Mutations in a nanobody against a Ruegeria DUF4377 domain-containing protein

The nanobody covered a surface of short strands and loops on the DUF4377 domain-containing protein from Ruegeria. This surface included a stretch of small nonpolar residues, an aromatic patch bordered by acids, and a loop offering an aspartate and exposed backbone.

Target sequence: MAVICAFPVPSANAGNDDEKLVFEIAADRVPCVGVAPMQCLVINGEFFYDSIVGYRHFDGQTAKICVLRTKRPAPIPADLGAFLFTRVPCED

Starting nanobody: QVQLQESGGGLVQAGGSLRLSCAASGRILRILSMGWFRQAPGKEREFVAAVRWSSGTTYNADSVKGRFTISRDNAKNTVSLQMNSLKPEDTAVYYCAANVDYRGPLGRKDYWGQGTQVTVSS

The two are predicted to dock like this:
Amino acid sequence: MAVICAFPVPSANAGNDDEKLVFEIAADRVPCVGVAPMQCLVINGEFFYDSIVGYRHFDGQTAKICVLRTKRPAPIPADLGAFLFTRVPCED
Amino acid sequence: QVQLQESGGGLVQAGGSLRLSCAASGRILRILSMGWFRQAPGKEREFVAAVRWSSGTTYNADSVKGRFTISRDNAKNTVSLQMNSLKPEDTAVYYCAANVDYRGPLGRKDYWGQGTQVTVSS
Repeated sequence: MAVICAFPVPSANAGNDDEKLVFEIAADRVPCVGVAPMQCLVINGEFFYDSIVGYRHFDGQTAKICVLRTKRPAPIPADLGAFLFTRVPCED
Repeated sequence: QVQLQESGGGLVQAGGSLRLSCAASGRILRILSMGWFRQAPGKEREFVAAVRWSSGTTYNADSVKGRFTISRDNAKNTVSLQMNSLKPEDTAVYYCAANVDYRGPLGRKDYWGQGTQVTVSS
């Protein structure tokens, strides 16, 4: 799946929809039931079904990264979640 | 909260058929997919089949392809698994799963049923 992210970030005013999160990513992906059968990252002990802009996971390697969660611009595609996740520096 | 309730499990002879059903209830924002996993005693849980909720596209594990058919009823938030040509190797607890929009930090979450036993005798 070769997706080029070229759409604008929703809402220019960062309100309660934008949130900086710490992702602790388990070393191995696990089979899960996303929109289709997939191998999910395990983040903070939970399955993660989306992708993270700016992060590429290599199986066998744990990671701890910081991510900005923002809303996808409407209309949200039926097969995608409501949020975009973008890797950002952990230190500001 | 989403609850998933399986039904249709039981005992069947090899070569026979069963139909599993799973209904989702509770506060459901948006279902993205539903599907079935199974776990035999002493083994890891494995994927069986899933359906993409919006398009109806289906996916089957290789071990059940051609024998099991997953289908959905959007109006009833129900997924079914038609299991034909059953083999003793299909004996397992079958779990319904759903991936839905969720108001937590990751925005999506799986829900799981309690499981229904399928036993295929030779």

Residues are numbered sequentially along each chain, not by an antibody scheme. Every structure described here, and every gain, loss or tie, was estimated by computation rather than measured.

At the start, the nanobody's framework, CDR1 and CDR2 lay over target residues C32 to P37, while its R30, R52 and S54 held the target loop around D79. CDR3 reached the aromatic patch around target F48 and Y49. Each variant was made from the parent, meaning the top-ranked design at that point, and compared with it.

Variant 1. R30V, in CDR1, ranked lower than the parent. The arginine had hydrogen-bonded to the backbone of target P77, A78 and L80, and with valine the nanobody could not be placed reliably. A short hydrocarbon side chain cannot donate hydrogen bonds to carbonyls, so the mutation probably removed an anchor on this loop.

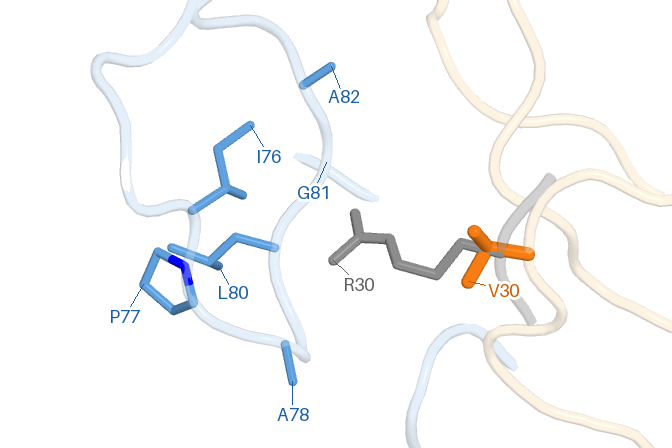
R30V beside target P77, A78 and L80, with the old side chain in gray, the new one in orange and target residues in blue. Each close-up shows one of several predicted models, with close polar atoms joined by dashes; the text goes by what most predictions agree on, which may be fewer bonds.

Variant 2. P105V, in CDR3, had a neutral predicted effect. The hydrogen bond to target R69 came from the backbone and survived, and valine added a nonpolar contact with target L21. Elsewhere, binder R30 lost its bond to target P77, and binder Y59 left target P37. These changes may have cancelled out, and proline stayed.

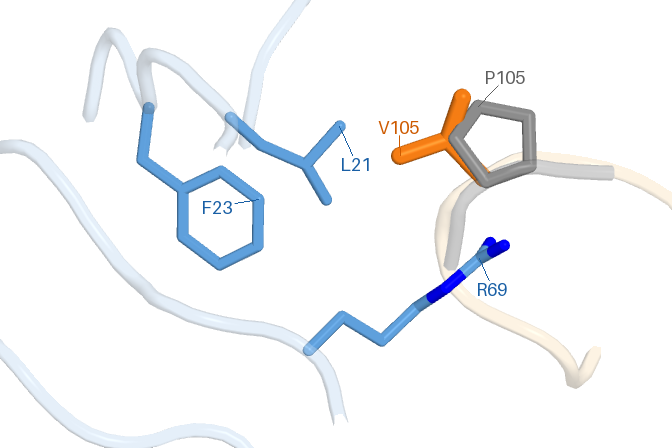
P105V with target L21, F23 and R69.

Variant 3. N99F, in CDR3, scored level with the parent. Like asparagine, phenylalanine lay against target G34 and Y49, and it also reached V35. Binder R108 gained a bond to the backbone of target D79, but binder L32 lost target V35 and binder R30 lost its bond to P77. The ring seemed mainly to redistribute contacts, and it was not kept.

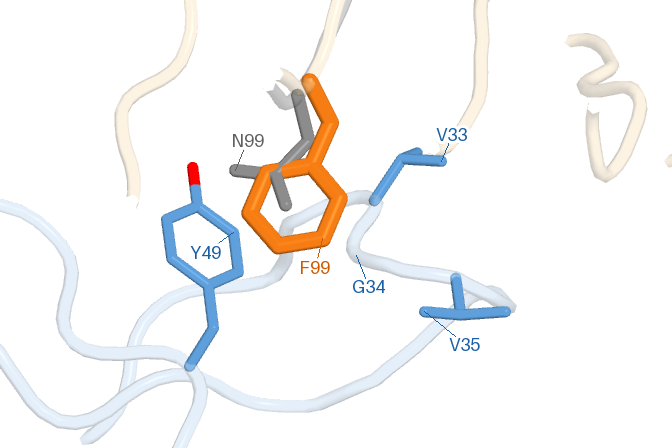
N99F among target V33, G34, V35 and Y49.

Variant 4. S33T, in CDR1, left the ranking essentially unchanged. Serine had hydrogen-bonded to the backbone of target G34 and touched V35, whereas threonine simply rested against G34. Binder L106 meanwhile picked up target I43. The serine's hydrogen bond appeared dispensable when another small residue took its place, but the parent stood.

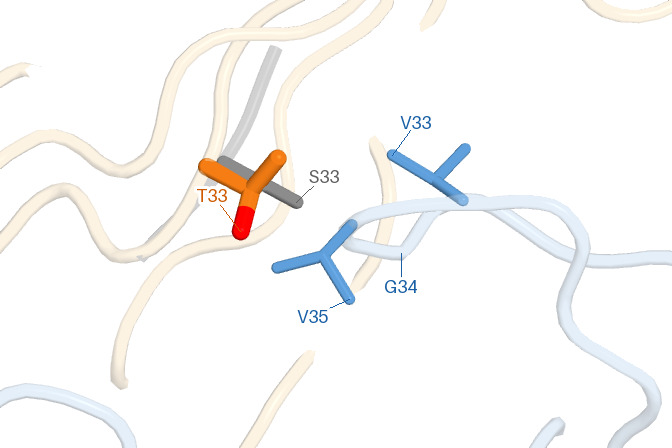
S33T next to target V33, G34 and V35.

Variant 5. With G107I, in CDR3, the nanobody was less likely to bind, by the model. Glycine had only grazed target F83, and the variant gave no trustworthy binding geometry, so the contacts do not explain the drop. A bulky, branched residue may have lacked room or disturbed a loop shape that glycine allowed.

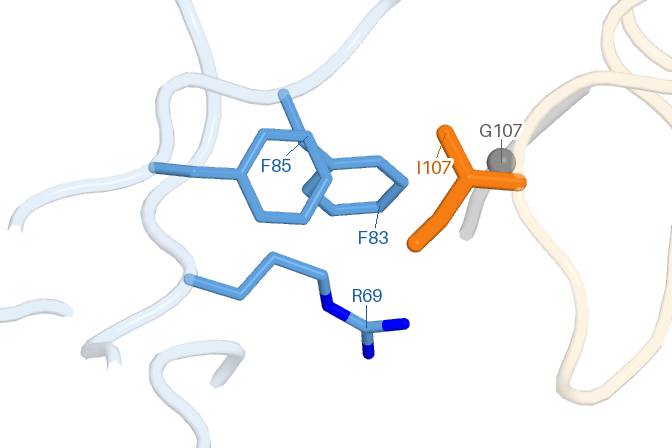
G107I near target R69, F83 and F85.

Variant 6. M34W, in CDR1, made no appreciable difference to the ranking and was not carried forward. Methionine had been at the edge of contact with target V33, and tryptophan found no consistent partner. This side chain usually points into a nanobody's core, which may explain why the interface was indifferent to it.

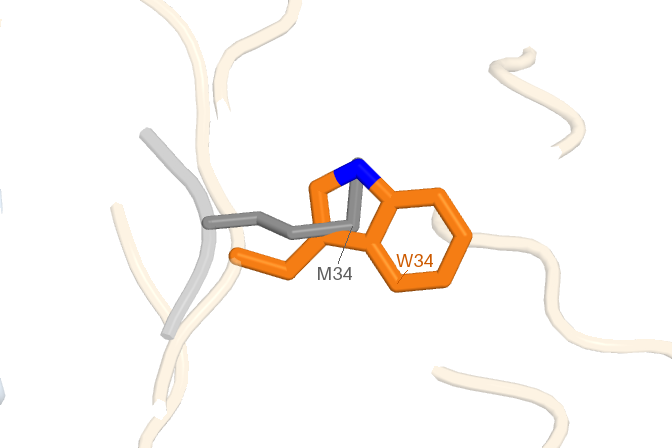
M34W, with no target residue near enough to be drawn.

Variant 7. L106I, in CDR3, ranked alongside the parent. Leucine had rested against target F23, E46 and F48, while isoleucine kept F48 and traded the others for Y49. Binder N99 also gained target V33. Moving the branch point apparently shifted the nonpolar contact along the aromatic patch without improving it, so leucine remained.

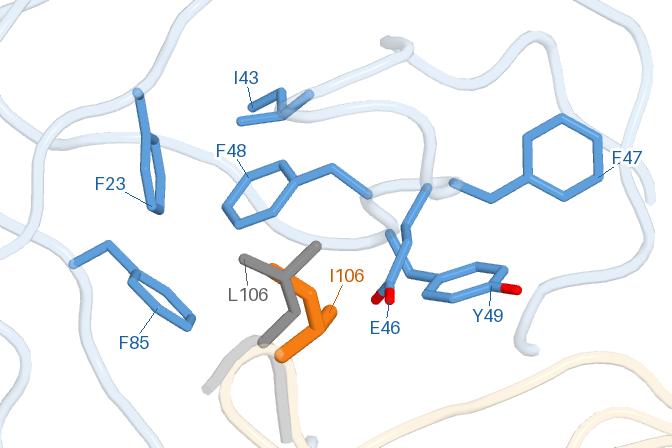
L106I with target F23, E46, F48 and Y49.

Variant 8. S33K in CDR1 and G107N in CDR3 together scored far below the parent. Serine had sat against target G34 and V35, and glycine just within reach of F83, but the variant had no dependable placement. Both mutations enlarged a small residue, so crowding is plausible, as is a poor fit for lysine's charge on a nonpolar stretch. Their separate shares could not be determined.

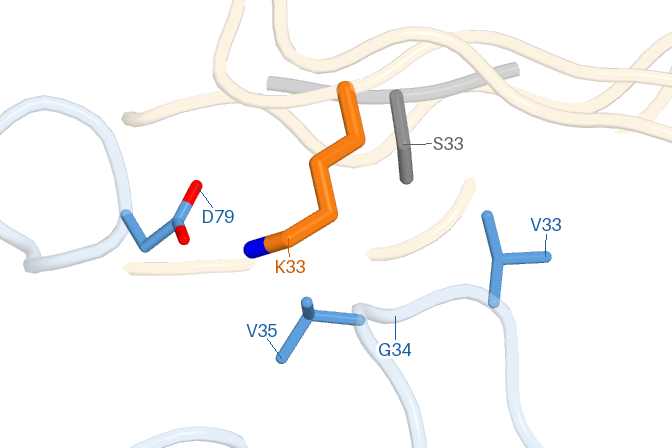
S33K near target V33, G34, V35 and D79.

Variant 9. The predicted effect of R108G, in CDR3, was negative. Arginine had formed a salt bridge with target D50 and lain along Y49 and G81, spanning the aromatic patch and the neighboring loop. With glycine, the binding geometry became uncertain. Losing that span was the likely cause, perhaps compounded by a more flexible CDR3.

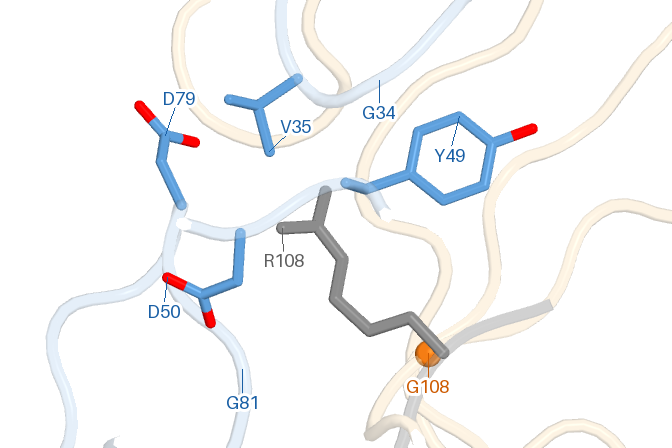
R108G beside target Y49, D50, D79 and G81.

Variant 10. With N99L, the modelled interface improved, and this variant became the parent. Leucine touched the same target residues as asparagine, G34 and Y49. Around it, binder F47 and A50 gained target V33, and binder L106 reached target F85. The costs were binder R30's bond to target A78, binder L32's contact with V35 and binder R52's salt bridge to D79. Since phenylalanine had brought no gain, this site seemed to prefer a nonpolar side chain of moderate size.

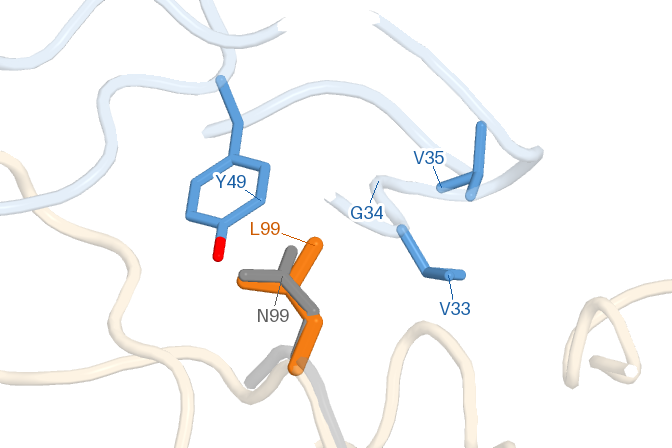
N99L among target V33, G34, V35 and Y49.

Variant 11. L99G with R108K, both in CDR3, ranked far lower than the new parent. In that parent, leucine covered target G34 and Y49, while arginine paired with D50 and hydrogen-bonded to the backbone of Y49 and D79. No convincing complex emerged for the variant. Glycine removed the nonpolar cover, and lysine kept the charge without arginine's broad hydrogen-bonding head. Either loss, or both, could have been responsible.

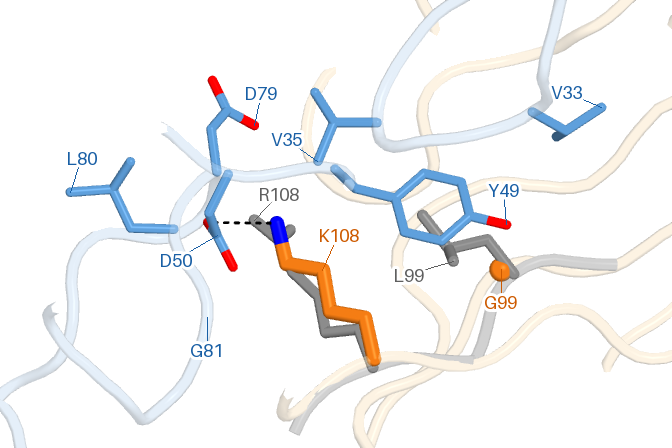
L99G and R108K with target V35, Y49, D50 and D79.

Variant 12. When R30Y in CDR1 was combined with R108F in CDR3, the modelled interface deteriorated. Y30 exchanged arginine's bond to the backbone of target L80 for bonds to D79. F108 lay against target Y49, L80 and G81, but gave up the D50 salt bridge and the backbone bonds. Binder R52 regained its salt bridge and other contacts formed with target D79 and I43, while the framework lost contacts with target C32, V33 and P37. Losing the polar partner for D50 may have hurt, although neither mutation was tested alone.

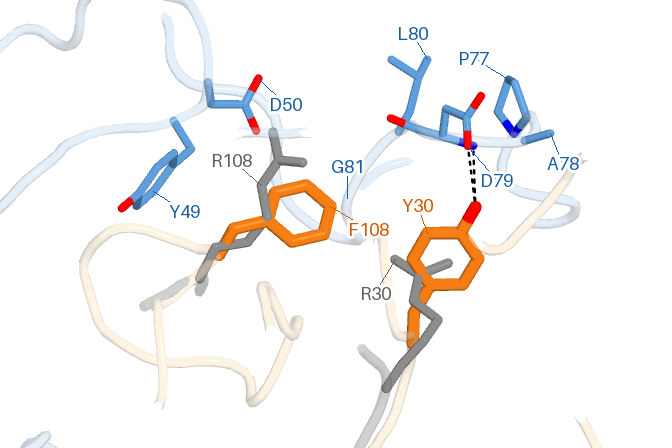
R30Y and R108F with target Y49, D50, D79, L80 and G81.

Variant 13. L106Y, in CDR3, scored above the parent and was carried forward with L99. Tyrosine kept leucine's contacts with target F23 and F48, exchanged F85 for E46, and hydrogen-bonded to N44. Binder R52 recovered its salt bridge with target D79, binder A97 and L99 replaced F47 and A50 against target V33, and binder S33 lost target V35. A ring tipped with a hydroxyl plausibly suited this aromatic patch and its polar rim better than leucine or isoleucine did.

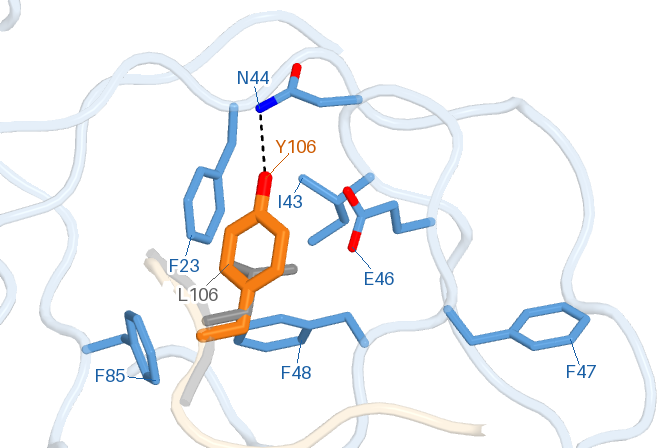
L106Y beside target F23, N44, E46 and F48.

Variant 14. R108Y with D110M, both in CDR3, had a positive predicted effect, and both entered the parent. Y108 lay against target Y49, D50, L80 and G81, replacing arginine's salt bridge and backbone bonds with hydrogen bonds to D50 and the G81 backbone. M110 stayed against target Y49, without aspartate's hydrogen bond to it or its contact with target F47. Smaller contacts shifted around target C32 to V35, and binder L32 reached target D79. Tyrosine may have helped by offering both a ring and a polar tip, and methionine by removing a negative charge near an acidic surface, but the gain belonged to the pair.

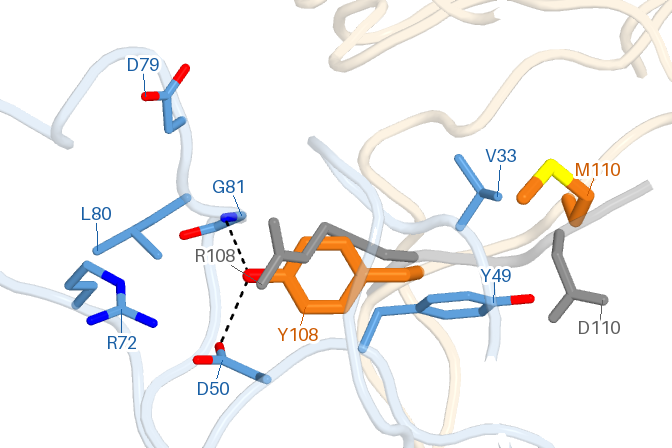
R108Y and D110M with target Y49, D50, L80 and G81.

Variant 15. D101S, in CDR3, was about as likely to bind as the parent, by the model. Aspartate had rested on target G81 and A82 and hydrogen-bonded to the A82 backbone, whereas serine only brushed them. Those contacts apparently contributed little overall, and the parent kept its aspartate.

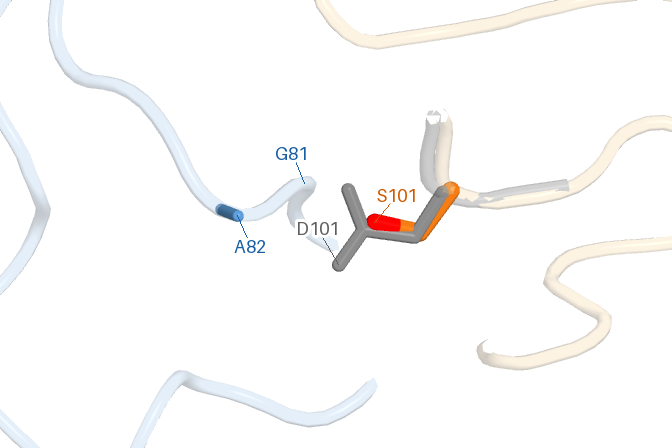
D101S next to target G81 and A82.

Variant 16. Y108S ranked lower than the parent. Serine retained just a glancing contact with target Y49, losing tyrosine's hold on D50, L80 and G81, and binder L32 came away from target D79. A hydroxyl alone seemed insufficient without a ring to fill the space and carry it to its partners. This supported a role for Y108, though it did not show that tyrosine alone surpassed arginine.

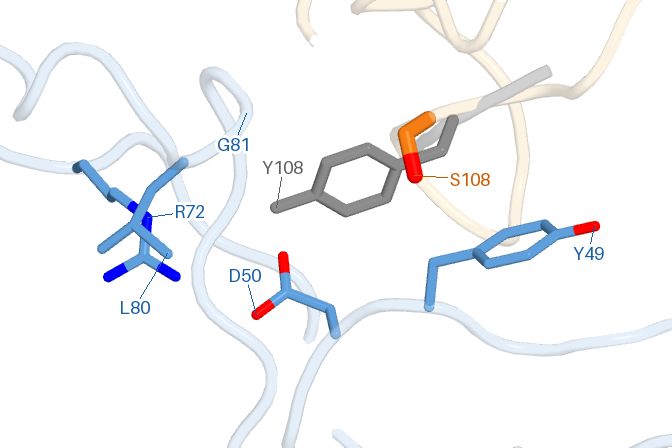
Y108S beside target Y49, D50, L80 and G81.

The best design overall was variant 14, which carried N99L, L106Y, R108Y and D110M, all in CDR3. It ranked far higher than the starting nanobody, and its interface was predicted with confidence.

Final nanobody: QVQLQESGGGLVQAGGSLRLSCAASGRILRILSMGWFRQAPGKEREFVAAVRWSSGTTYNADSVKGRFTISRDNAKNTVSLQMNSLKPEDTAVYYCAALVDYRGPYGYKMYWGQGTQVTVSS

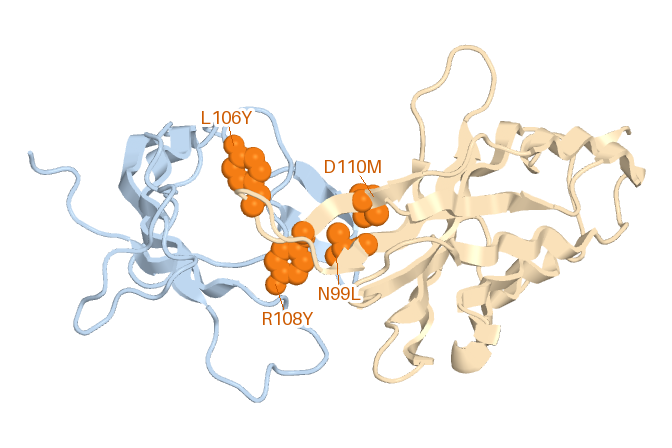
The whole final complex, with the target in pale blue, the binder in pale orange and the side chains that differ from the start as orange spheres.

Against this target, the predictions favored a CDR3 that covered the aromatic patch and hydrogen-bonded to its polar edges. That meant a medium nonpolar residue at binder position 99, against target G34 and Y49, and a tyrosine at 106, touching target F23 and F48 and bonding to N44. Position 108 was best served by a large side chain that spanned target Y49 and G81 and offered D50 a polar partner, with the top design pairing tyrosine there with methionine at 110. Around this core, binder R30, R52 and S54 held the target's D79 loop through polar bonds, while binder L32, S33, F37, F47 and Y59 covered target V33 to P37.

The predictions disfavored shrinking binder position 108 to glycine or serine, replacing R30 with valine, and putting a bulky residue at G107. Lysine at 33 or 108, glycine at 99, asparagine at 107, tyrosine at 30 and phenylalanine at 108 were also suspect, although each appeared only in a double mutant.